Mutating a minibinder against a YdhG-like protein

The target is a YdhG-like domain-containing protein from unclassified Cryomorphaceae.

Target sequence: MNPEVDTLIEDATRWNSELQFLRGLVLQAPLVEEVKWGQPCYTYEGRNILILGGFKNYFVLSLMKGALIADPHALLSKPGPNSVEGRWMKFTSMAEAEAAAPYVLDYVLAAIDAEQRGLRIEKPANEFEVPAELEAAYEVTQGLREAFEVLTVGRQRTYLMFFTAAKQSATVSARIDKFTPRILRGKGMNDCVCGHSQKMPGCDGSHKMYPGSVTC

Starting binder: MSEEEEFSDEFYDILDEFIALLYEADFPESDFFIEKIQQNLKGKNIKALEKLAKNLREFIEEYVDEEDQYELLDELDKLEKFVEKKKKKQ

None of these binders has been made or assayed, so every structure and every effect on binding is a prediction.

If the binder carried D16N, would it bind more strongly? D16, in its first helix, has no lasting contact with the target. No, predicted binding stays about the same. The binder shifts and N16 lies against target F162, but to no evident benefit, so the starting design remains the incumbent.

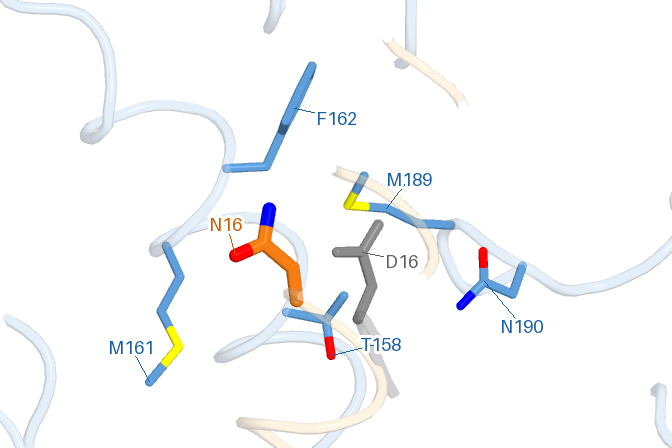
D16N near target T158, M161 and F162, with the old side chain in gray, the new one in orange and target residues in blue. Throughout, dashed lines are the polar contacts of just the one model drawn; the text counts only contacts that most of the models share.

Should we worry about E17M with Y70K? Binder E17, in helix 1, only grazes target G154, and Y70, in helix 4, has no steady partner. No, predicted binding improves greatly, and this candidate becomes the incumbent. In a shifted pose, M17 nestles against target F162, F179 and M189, K70 meets target K199, and binder D16 reaches target F162, A165 and R175. Methionine plausibly suits that greasy patch better than a charged glutamate, though the two mutations share the credit.

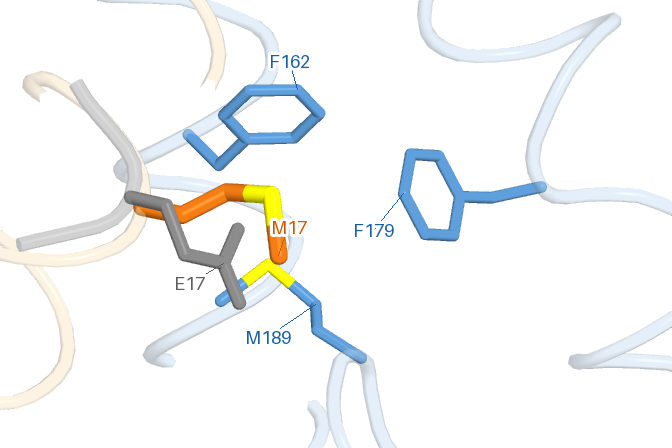
E17M with target F162, F179 and M189, the old binder laid onto the new pose.

Do P28L, E35L and K78Y undermine what the incumbent does well? In helix 2, P28 rests on target M64, while E35 lies on target F55 and hydrogen-bonds to target Y58; K78, in helix 4, brushes target N190. Yes, predicted binding falls sharply. The binder moves, with L28 touching target M64 and E85, L35 target F55, P79 and W88, and Y78 target K208. Leucine cannot keep the bond to Y58, and binder A20 and F32 lose target M161 and W88, respectively. The new contacts may not repay those losses.

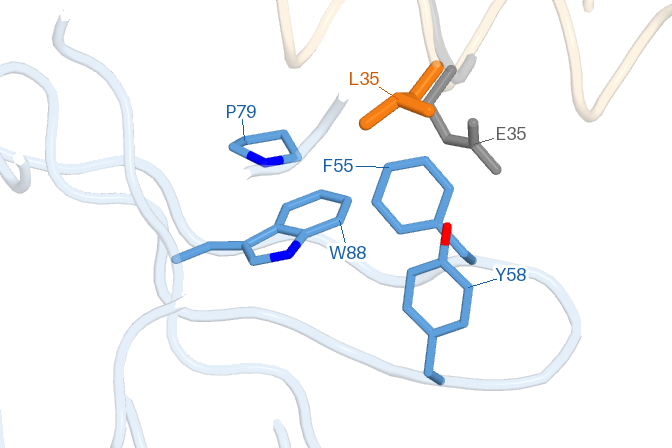
E35L with target F55, Y58, P79 and W88.

Do D13N, A20D and N55D make the binder stickier? In helix 1, D13 touches target F162 and forms a salt bridge with target R175, and A20 sits against target T158 and M161; N55, in helix 3, leans on target W37. No, it is predicted to be less sticky. D55 stays on W37, and binder E29 gains target W37 and N48 as the pose changes, but positions 13, 16 and 20 all let go. Removing a paired charge and putting another beside a methionine could each loosen helix 1.

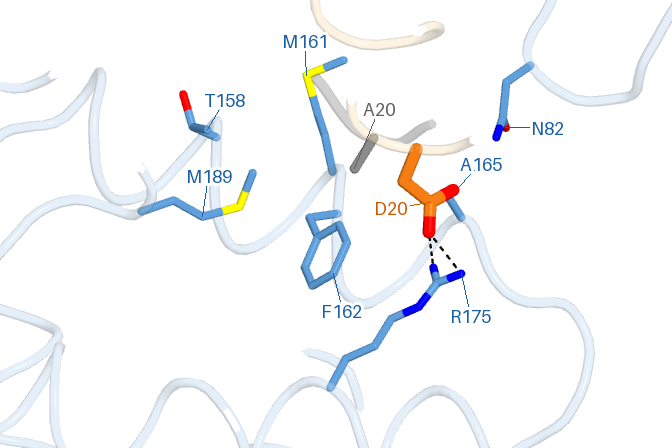
A20D near target T158, M161 and F162.

Y23H, F33E and E71D: good idea or bad? Y23, in helix 1, touches target N82 and M161 and bonds through its backbone to target K123. F33, in helix 2, lies on target W37, and E71, in helix 4, pairs with target R155 near the like-charged D191. Bad idea: predicted binding drops steeply, and the binder cannot be placed with confidence. Trading an aromatic partner of W37 for a charge is a plausible cause, but any of the three could contribute.

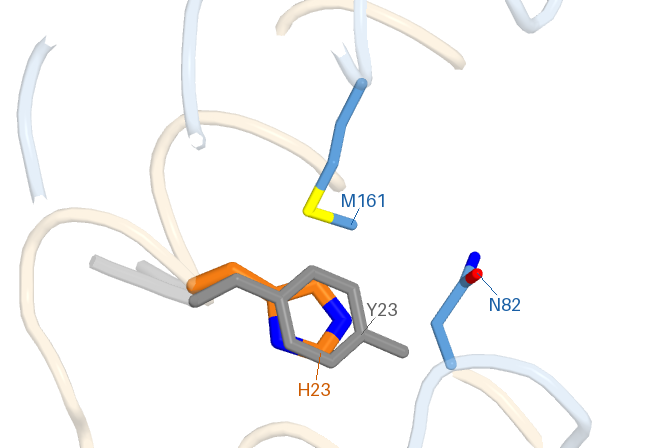
Y23H with target N82 and M161.

Would binding strengthen if the binder carried A20F and N55W? Its A20 fits against target T158 and M161, and its N55 against target W37. No, it is predicted to weaken a great deal. Both rings keep those partners, and W55 adds target G38, but the binder is displaced: its D13 loses target F162 and the R175 salt bridge, and its D16 loses target A165. The extra bulk may prop the surfaces apart.

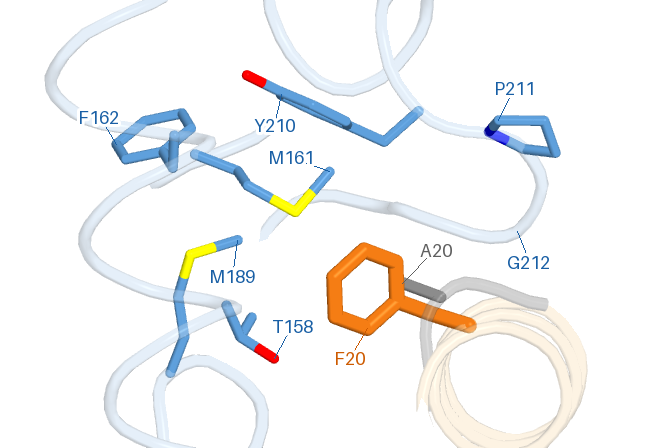
A20F with target T158, M161 and F162.

Is there reason to fear D16N, F32H and N55M together? Binder D16 now touches target F162 and A165 and forms a salt bridge with target R175. F32, in helix 2, sits among target Q39, I51, G53, F55, V60 and W88, and binder N55 rests on target W37. Yes, predicted binding is far worse, with no trustworthy pose. A polar histidine probably suits that largely hydrophobic pocket poorly, although its effect is not separated from the others.

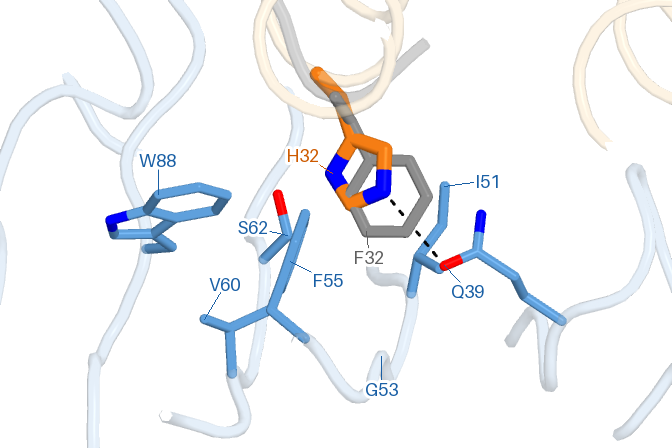
F32H with target Q39, I51, F55, V60 and W88.

Do M17I, F32S and K36V undercut the incumbent? Binder M17 occupies the target's F162, F179 and M189 patch, and F32 fills the pocket just described. Binder K36, in helix 2, lies along target F55 and hydrogen-bonds to the backbone of target G54. Yes, severely, by prediction, and again no reliable pose emerges. Serine would leave the pocket mostly empty, valine cannot make lysine's bond, and branched isoleucine may fit differently from methionine; the blame cannot be divided.

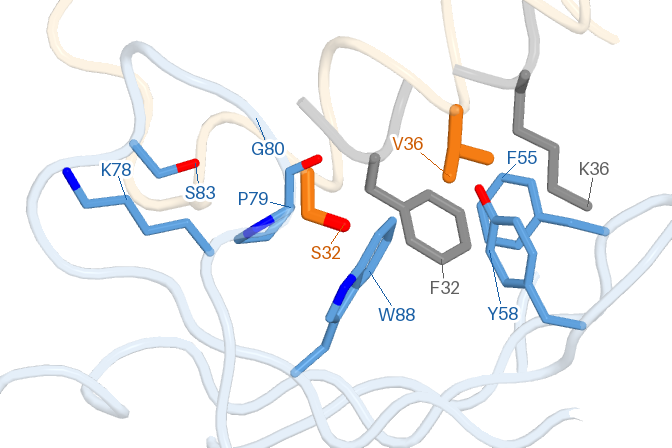
F32S and K36V with target F55, Y58, P79 and W88, the candidate laid onto the earlier design's pose.

Does F59L make the binder stickier? F59, in helix 3, presses on target W37. Yes, it is predicted to be stickier, and this candidate takes over as incumbent. L59 touches the same tryptophan, so the contacts alone do not explain the gain. Perhaps leucine, still hydrophobic but smaller, fits more comfortably against the ring.

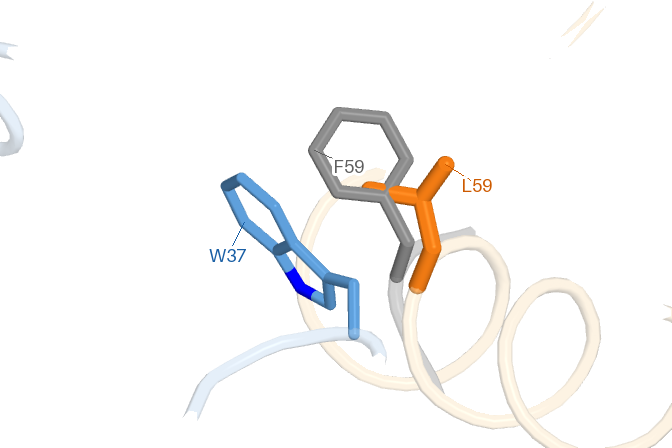
F59L with target W37.

What about E58N, E62D and Y63V, all in helix 3: good idea or bad? Binder E58 skims target W37, E62 skims target K36 and W37, and Y63 rests on W37. Good idea: predicted affinity rises, and all three pass into the new incumbent. N58 still hardly reaches W37, V63 stays on it, and D62 both touches it and hydrogen-bonds to it. As the pose adjusts, binder E29 trades target I51 and S62 for W37 and N48, binder E35 gains target W88, and binder A20 loses target T158. Shorter side chains may let the helix settle around the tryptophan, though none is tried alone.

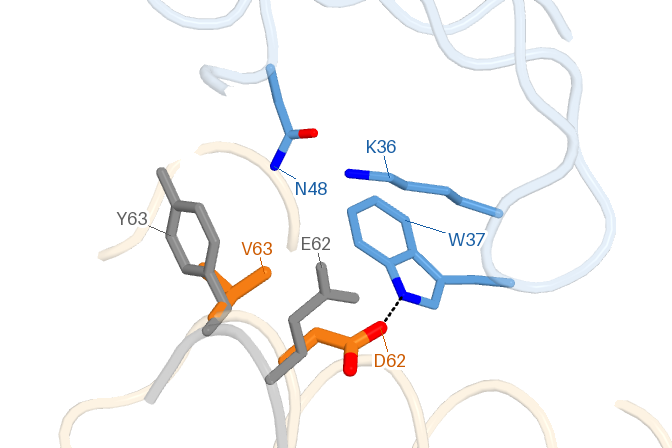
Y63V and E62D with target K36, W37 and N48.

If the binder carried Y23E and N55H, would it hold more tightly? Its Y23 touches target N82 and M161, and its N55 now bonds to the backbone of target W37 as well as leaning on it. No, predicted binding is about level, and the incumbent stays. E23 keeps both partners and adds hydrogen bonds to N82 and, through its backbone, target K123. H55 touches target W37 and G38 without the backbone bond, so gains and losses may cancel.

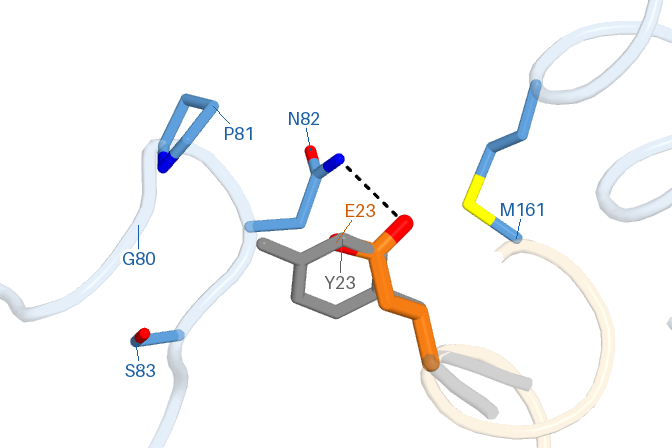
Y23E with target P81, N82 and M161.

Should E29S with E67D worry us? Binder E29, in helix 2, touches target W37, N48 and M64 and hydrogen-bonds to N48; E67, in helix 4, has no stable contact. Yes, binding is predicted to worsen. S29 keeps only M64, D67 stays unengaged, and binder N55 and D62 each lose some hold on W37, despite gains elsewhere. Serine's short reach is the likelier cause, since position 67 touches nothing steadily either way.

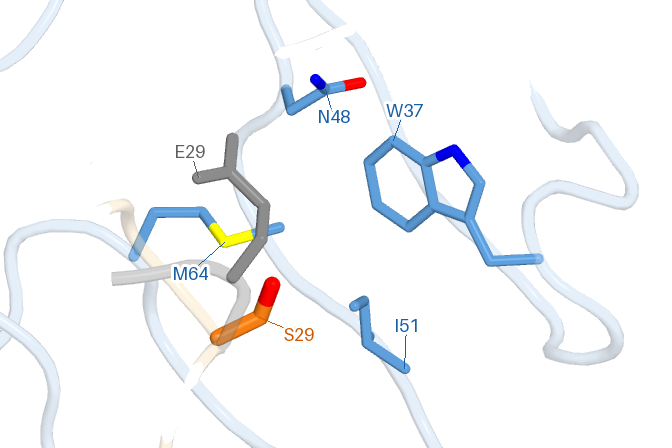
E29S with target W37, N48, I51 and M64.

Does E24N undermine the incumbent? Binder E24, in helix 1, forms salt bridges with target K123 and R157, touches target G154, and bonds through its backbone to K123. No, it keeps pace in the prediction, without displacing the incumbent. N24 loses the salt bridges but retains the rest, while binder A20 regains target T158 and binder E71 bonds to target N190. The charge pairs may add little, or these gains may offset them.

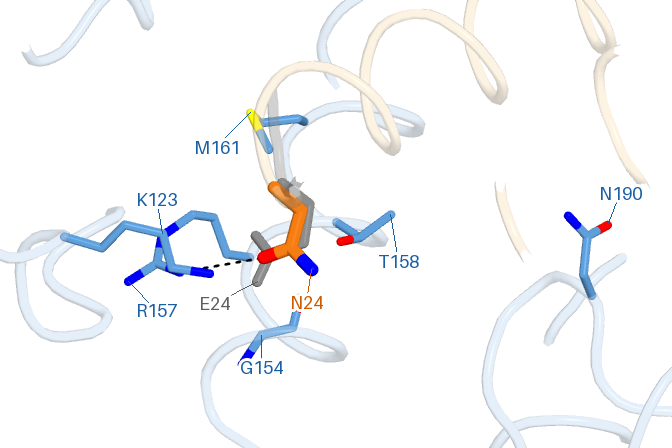
E24N with target K123, G154 and R157.

Does Y23E alone make the binder stickier? The tyrosine, recall, lies against target N82 and M161. No, it is predicted to be about equally sticky. E23 preserves both contacts and hydrogen-bonds to N82, so an aromatic ring seems unnecessary here. That also suggests N55H had little net effect in the earlier pairing.

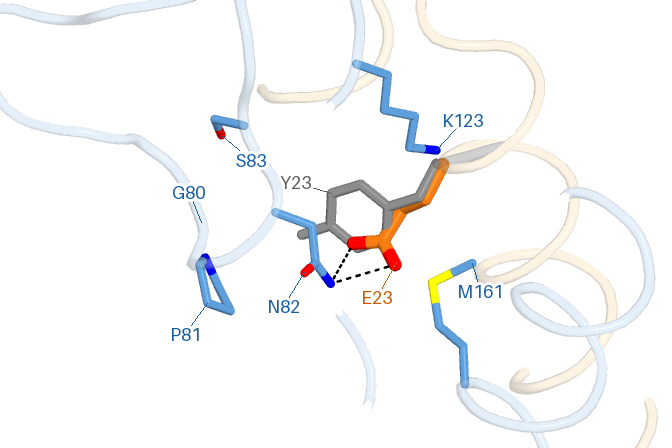
Y23E with target N82, K123 and M161.

Is D16S a good idea or a bad one? Binder D16 touches target F162, A165 and R175, forming a salt bridge with the arginine. Neither, really: predicted binding holds steady, and D16 stays. S16 gives up A165 but keeps F162 and hydrogen-bonds to R175. A small polar group apparently suffices, perhaps because binder D13 also offers that arginine a negative charge.

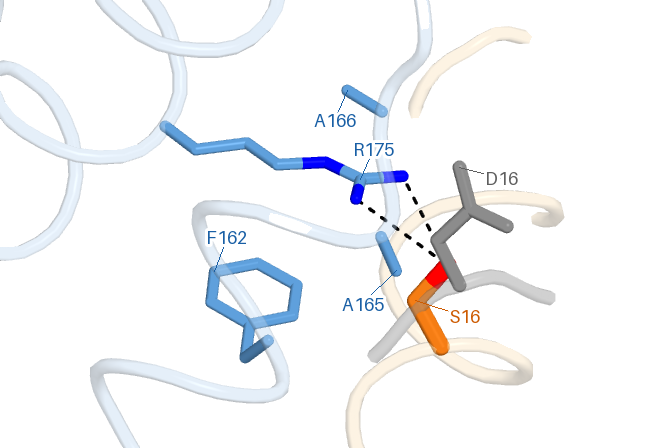
D16S with target F162, A165 and R175.

Would the binder grip harder with K36R? Its K36 runs along target F55 and bonds to the backbone of target G54. No, predicted binding is much the same, so lysine is kept. R36 reproduces both interactions, as one might expect of another long, positive hydrogen-bond donor.

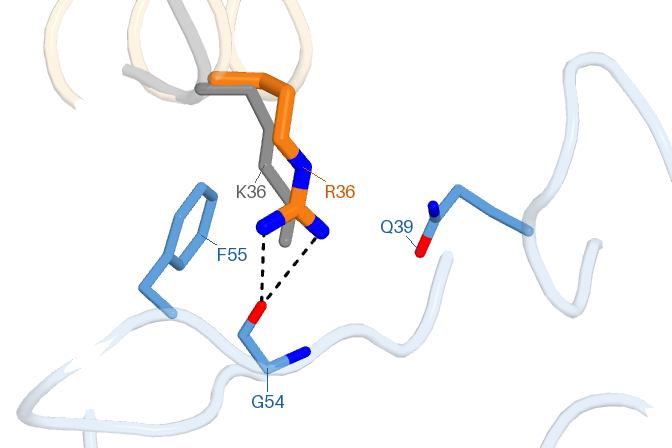
K36R with target Q39, G54 and F55.

Should we be uneasy about D31R? Binder D31, in helix 2, sits against the target loop residues P79 and S83 and hydrogen-bonds to S83. Yes, predicted binding declines, and the incumbent stands. R31 still touches both but bonds to the backbone of target N82 instead, and binder E71 ends up near the like-charged target D191. The short acid probably matches this loop better than a long, positive side chain.

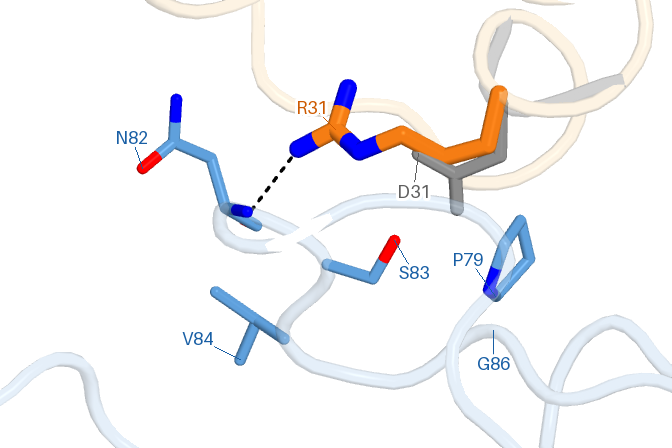
D31R with target P79, N82 and S83.

The best design overall carries E17M, E58N, F59L, E62D, Y63V and Y70K. It has a confidently modelled interface and is predicted to bind far better than the start.

Final binder: MSEEEEFSDEFYDILDMFIALLYEADFPESDFFIEKIQQNLKGKNIKALEKLAKNLRNLIEDVVDEEDQKELLDELDKLEKFVEKKKKKQ

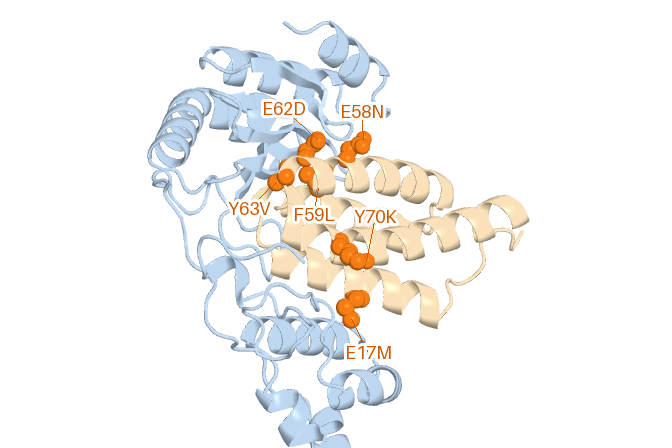
The final complex, with the target in pale blue, the binder in pale orange and side chains that differ from the start as orange spheres.

So what does this target want? Along binder helix 1, the predictions favor methionine at 17 against target F162 and F179, a small alanine at 20 beside target M161, and an acid at 13 facing target R175 and K178. Positions 16, 23 and 24 accept the polar substitutes S, E and N, respectively.

In helix 2, they favor F32 in the pocket around target I51, F55 and V60, and F33 against target W37. Around these go E29 reaching target N48, D31 bonding to target S83, E35 bonding to target Y58, and lysine or arginine at 36 for the backbone of target G54. In helix 3, they favor surrounding target W37 with modest side chains: hydrophobic L59 and V63, and hydrogen-bonding N55 and D62.

The predictions argue against arginine at binder position 31. More tentatively, since these mutations came in groups, they argue against polar replacements for F32 or F33, charge or bulk at 20, tryptophan at 55, and shortening E29. An added contact is not enough if the binder gives up better ones to make it.